User: The target is a DUF5666 domain-containing protein from Desulfoluna.

Target sequence: MKKSVAYVMALAFFIVGFYSNGFFSPGLAWARKSQGENVMAYVKSVRGGWYTGKIDHIDAWIVTMGDVNHSFAKDVLFVSKDGFKISRRNFHKGERVKMLLDSHFECSILLKI

Starting minibinder: QEPEYSADSVRRNLRKIFDAKGYGAELADRIIARIVPGDEPISLSELKAMGPDDEDLRELLRLNEQD

Predicted starting complex, target first:
């Protein structure tokens, strides 16, 4: 009994830890990125290499700002001016955006401003 | 029921597309490594999920037919 109780407590801690991070167990990546979810609070909280500028070029694979090509990071987040998740196809050459670069200089967030 | 494509063929043909776009070798290799990291065959649905624009997808499928 004593060892079993300790193991159950440790397992419960893992489950609570996942929920505390806002992670839903059955949630698909699609559900977290679906329309209607506002992520502005998250986006404003993320610290790092933020850059503001105009898009010189964008396609399915890269965004170019300041004559530098940046590949999109895995699970890159595209965000409307109002903070809603949107698709990459809503971004066009000439638009002003904020871009978050990760430690590999890949674009991890692209935000309309 | 869906067509499948070898990982090597997809990587090679994506590299041709990226070379034509002028990305350069380092950037092209990095992108390909992230979107085709393994050796498992890739279904048509998975190719579309990689997110190519319609033009790139058509070109990729055309190149795969030549293989």

Model: All effects on binding described here, like the structures behind them, come from computer prediction rather than experiment.

User: Is the binder mutation G51D predicted to be good or bad for binding?

Model: Good. G51, in a binder loop, only grazes the target's A60 and W61. D51 forms salt bridges with the target's R88 and R89, packs against R89 and makes a backbone hydrogen bond to R88. The neighbouring binder residue P52 gains a backbone hydrogen bond to R89. A negative side chain facing paired arginines is the likely source of the gain. This mutant becomes the baseline.

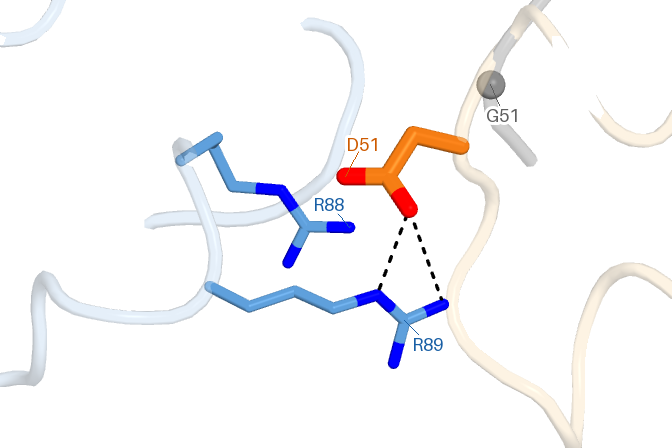
G51D beside the target's R88 and R89, with the old side chain in gray, the new one in orange and target residues in blue. Here and below, any dashes link polar atoms that lie close in one sampled model; the description keeps to bonds found in a majority of the models.

User: Do Y23R and R30N together cost us anything in predicted binding?

Model: Yes, a great deal, and the mutant has no reliable docked position. In the baseline, the binder's loop residue Y23 hydrogen-bonds to the target's D59 and packs against I62, while R30 in helix 2 only brushes the target's S71 and E106. Losing the ring is the more obvious suspect, but the pair cannot be separated. The baseline stays.

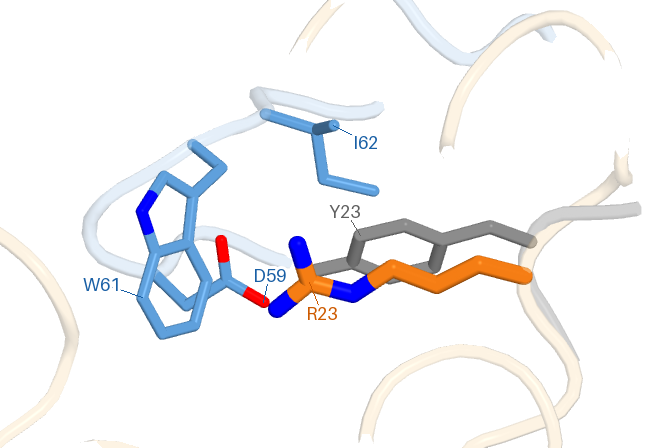
Y23R overlaid on the baseline pose, with the target's D59, W61 and I62.

User: True or false: F18L with L27Q would boost predicted affinity.

Model: False; it falls sharply, and no convincing complex emerges. The binder's F18, in helix 1, rests on the target's W61, and L27, in helix 2, rests on the target's N69. One mutation shrinks a hydrophobic side chain and the other makes one polar. This mutant alone cannot tell us which matters.

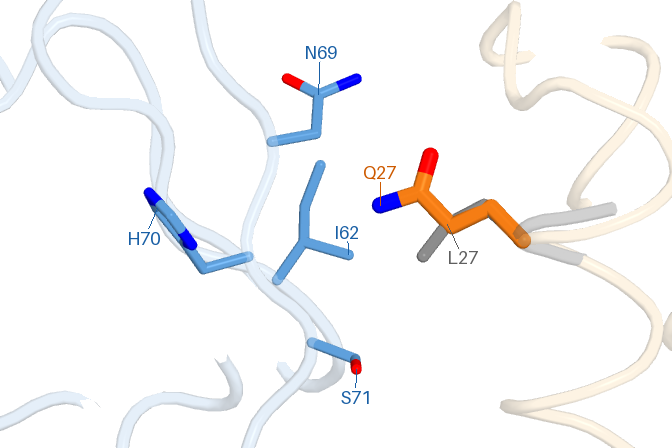
L27Q overlaid on the baseline pose, near the target's I62, N69, H70 and S71.

User: Imagine a binder that differs from the baseline only by L27P. How would its affinity compare?

Model: It is predicted to be lower. Leucine packs against the target's N69, whereas proline makes no lasting contact. The binder's Y23 picks up a backbone hydrogen bond to N69, without making up the difference. Proline has less reach and may also disturb helix 2, so the leucine stays.

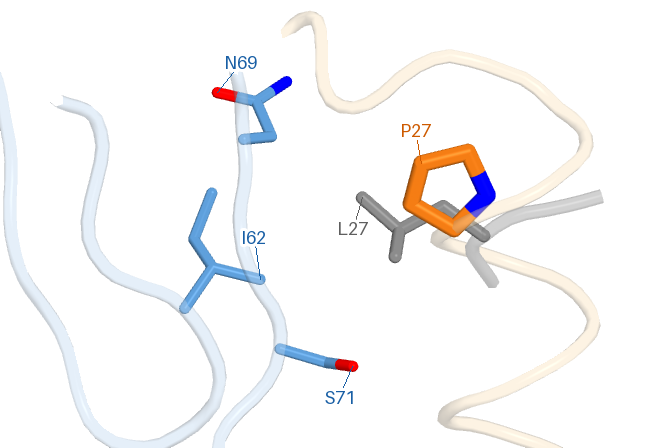
L27P with the target's I62, N69 and S71.

User: Is modelled binding lower or higher after P52D?

Model: Much lower. The binder's P52 packs against the target's W61 and makes a backbone hydrogen bond to R89; D52 keeps neither. The binder shifts, its D54 coming to rest on the target's A60, while its D51 loses the backbone hydrogen bond to the target's R88 and its D53 loses a salt bridge to that arginine. Proline probably both covers the tryptophan and holds this loop in shape, which extra negative charge cannot replace.

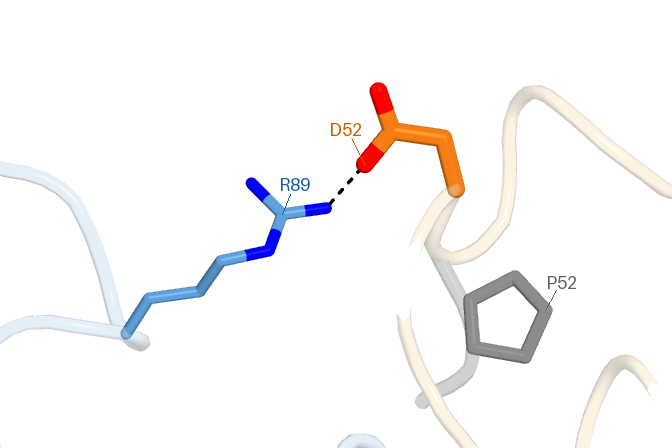
P52D near the target's R89, with the old binder overlaid on the new pose.

User: Would Y23V with D51P be expected to strengthen or weaken the complex?

Model: Weaken it greatly, leaving the binder's placement uncertain. Valine lacks the hydroxyl and ring with which Y23 meets the target's D59 and I62. Proline removes the charge that D51 offers the target's R88 and R89, and constrains the backbone. Either could account for the loss.

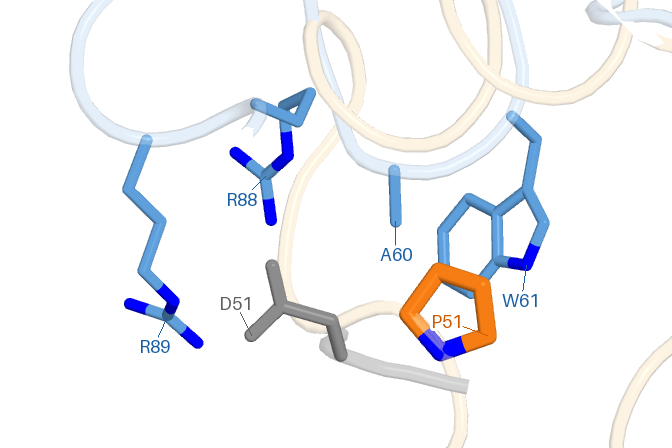
D51P overlaid on the baseline pose, with the target's A60, W61, R88 and R89.

User: Good or bad for binding: D56P?

Model: Very bad, by prediction, with no dependable binding arrangement. The binder's D56 sits in helix 4 and lies against the target's W61. Proline has no backbone amide hydrogen and can distort a helix, so the damage may involve local shape as well as the aspartate's own contact.

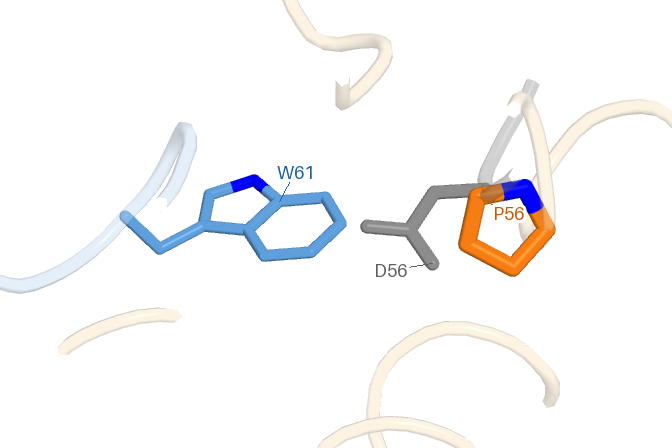
D56P beside the target's W61.

User: Does Y23K cost us anything?

Model: Yes, predicted binding drops steeply and the binder finds no settled position. Here the tyrosine is changed alone, so the loss belongs to position 23. Lysine could in principle pair with the target's D59, but it has no flat ring to lay against I62. The site seems to need packing and hydrogen bonding together, more than an opposite charge.

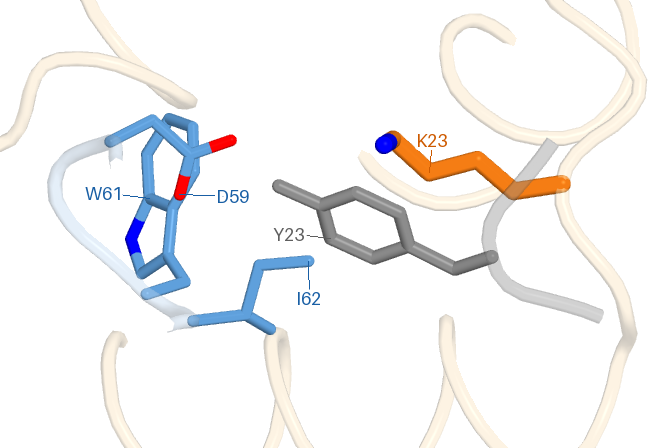
Y23K overlaid on the baseline pose, with the target's D59, W61 and I62.

User: True or false: K21Y plus I31M would raise affinity.

Model: False; computed affinity goes far down, and no trustworthy complex forms. The binder's K21, in helix 1, makes a salt bridge with the target's D59 and packs on W61. Its I31, in helix 2, touches the target's W61 and S71. Tyrosine gives up the charge, and methionine replaces a compact, branched side chain with a flexible one. Their separate effects are unknown.

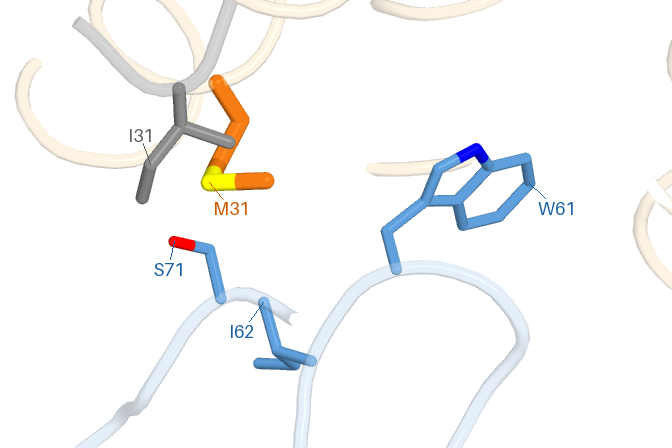
I31M with the target's W61, I62 and S71.

User: Suppose only P52K and D53S distinguish a mutant from the baseline. How does its affinity compare?

Model: It is expected to be far lower, with the docking left unresolved. The mutant loses the proline that lies on the target's W61 and the aspartate that pairs with the target's R88. The loop also becomes less negative, which plausibly suits the facing arginines poorly, though neither mutation can be singled out here.

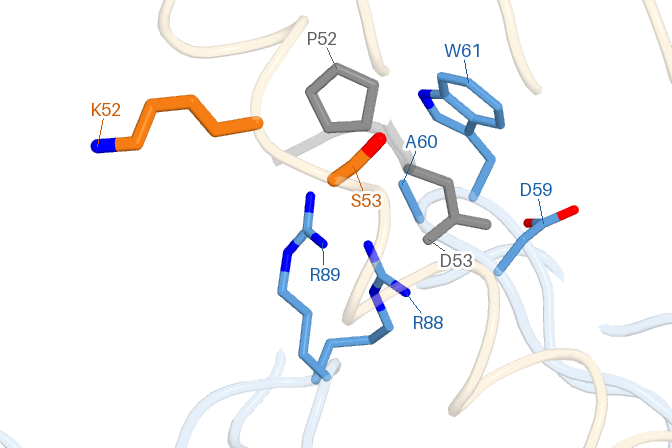
P52K and D53S overlaid on the baseline pose, with the target's D59, A60, W61, R88 and R89.

User: Is binding lower or higher after Y23I and I31V?

Model: Far lower in the prediction, which cannot place the binder with any certainty. Isoleucine at 23 is hydrophobic, but its side chain cannot hydrogen-bond to the target's D59. Valine at 31 shortens a side chain that reaches the target's W61 and S71. The result fits the other losses of Y23, although I31V may contribute.

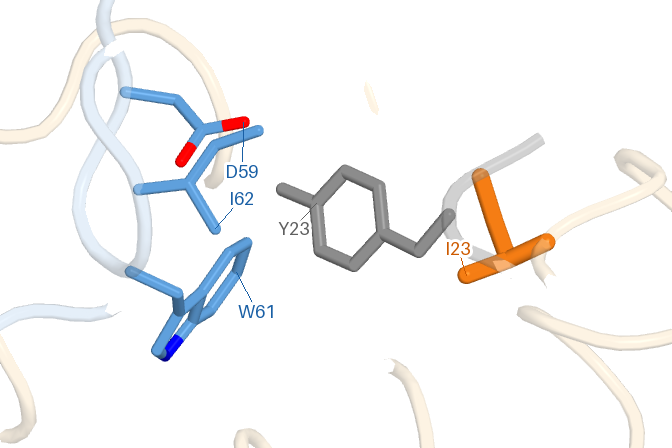
Y23I overlaid on the baseline pose, with the target's D59, W61 and I62.

User: Do R30I and D53E together strengthen or weaken the complex?

Model: They are predicted to weaken it. I30 skims the target's S71 and E106 much as R30 does. E53 keeps the salt bridge to the target's R88, adds one to R89 and lies against the target's D59. Crowding that like charge, or removing a positive charge near E106, might hurt, but the contacts give no clear explanation. An added salt bridge does not guarantee a gain.

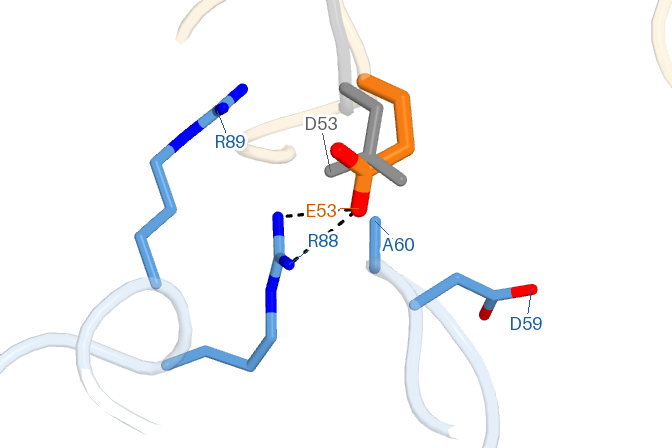
D53E with the target's D59, A60, R88 and R89.

User: Is P52K by itself good or bad for binding?

Model: It is predicted to be very bad. K52 keeps the backbone hydrogen bond to the target's R89 but no longer packs on W61. Next door, the binder's D51 loses its salt bridges to R88 and R89 and its backbone hydrogen bond to R88. Since both lysine and aspartate do poorly at 52, the common cause is probably the missing proline, whatever charge replaces it.

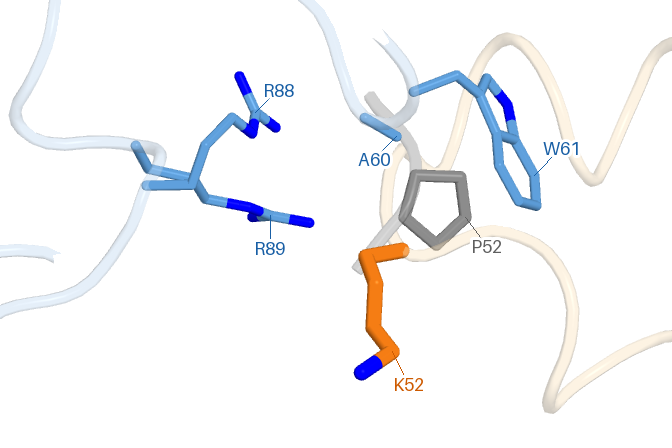
P52K with the target's A60, W61, R88 and R89.

User: Does F18L combined with I35N cost us any binding?

Model: No, predicted binding improves greatly. L18 packs on the target's W61, as F18 does, and position 35 in helix 2 only grazes W61 before and after. The contact changes lie elsewhere: the binder's L14 now reaches W61, its Y23 gains a hydrogen bond to the target's H57, and its L27 packs on the target's I62, while its I31 leaves the target's S71.

A smaller residue at 18 may let the helices settle closer around the tryptophan, but neither mutation is tested alone. F18L also appears in the much weaker mutant with L27Q, which suggests that the glutamine is the problem there, or that L18 needs N35. This mutant becomes the baseline.

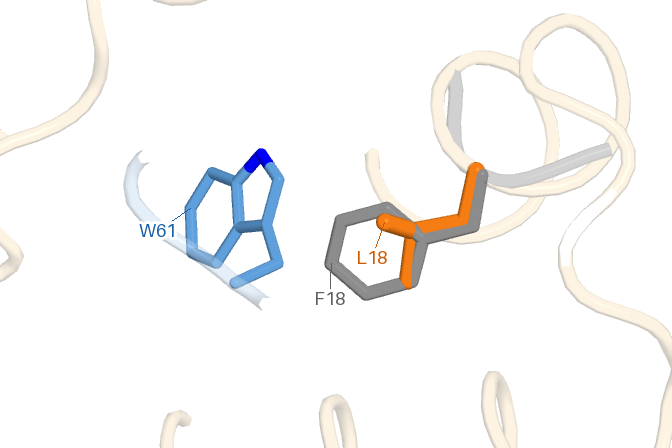
F18L beside the target's W61, with the old binder overlaid on the new pose.

User: True or false: I42V would boost affinity.

Model: False; predicted affinity stays about level. This binder loop position makes no persistent target contact as isoleucine or valine, so trimming a methyl group presumably changes little. The mutation is not carried forward.

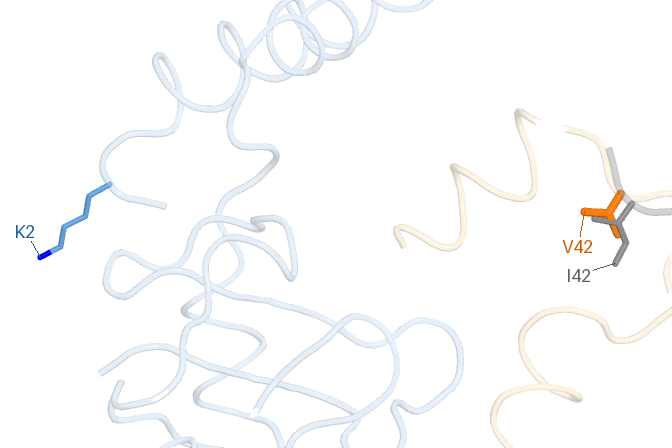
I42V with the target's K2.

User: Picture the baseline with Y23K and E46A. How would its affinity compare?

Model: It is modelled as much lower, with no credible bound arrangement. In this baseline, Y23 hydrogen-bonds to the target's H57 and D59 and packs on W61 and I62. The binder's E46, in helix 3, lies against the target's K3. Y23K is very damaging alone in the previous baseline, so it could explain this result, leaving the role of E46A open.

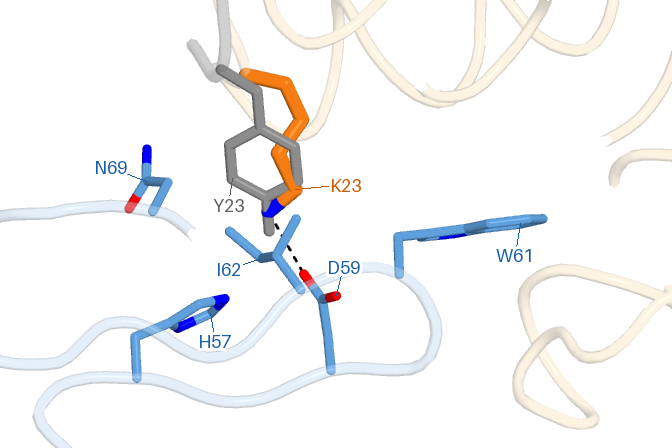
Y23K with the target's H57, D59, W61, I62 and N69.

User: Which design is best overall?

Model: The one carrying F18L, I35N and G51D. It is predicted to bind far better than the starting binder, and its interface is modelled with confidence.

Final sequence: QEPEYSADSVRRNLRKILDAKGYGAELADRIIARNVPGDEPISLSELKAMDPDDEDLRELLRLNEQD

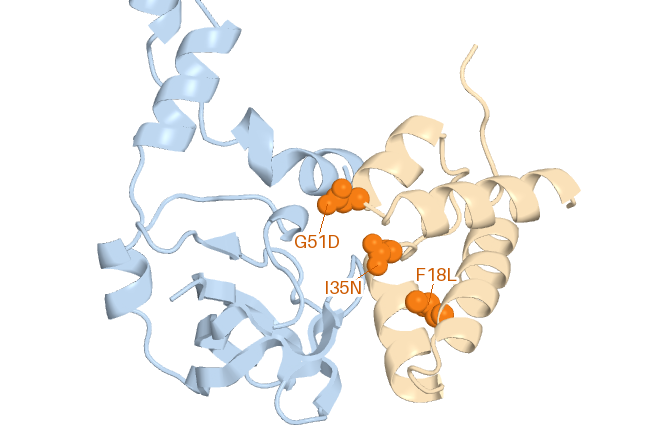
The whole final complex, with the target in pale blue, the binder in pale orange and side chains that differ from the start as orange spheres.

User: What does this target want from a binder?

Model: The predictions favor close packing around the target's W61, supplied by the binder's L14, L18, K21, Y23, I31 and P52, with a hydrogen bond from D56. Tyrosine is favored at 23, where it also hydrogen-bonds to the target's H57 and D59. Leucine suits 27, against the target's I62, N69 and S71. L18 and N35 are supported only as a pair.

The target's R88 and R89 favor an acidic partner, provided by the binder's D51, D53 and D54, with proline at 52 apparently holding the loop in place. At another edge, the binder's R30 and R34 meet the target's acidic E106.

The predictions argue against replacing Y23, putting a charged residue of either sign at 52, or introducing proline at helical positions 27 and 56. They favor adding complementary charge where it preserves the packing around the target's W61.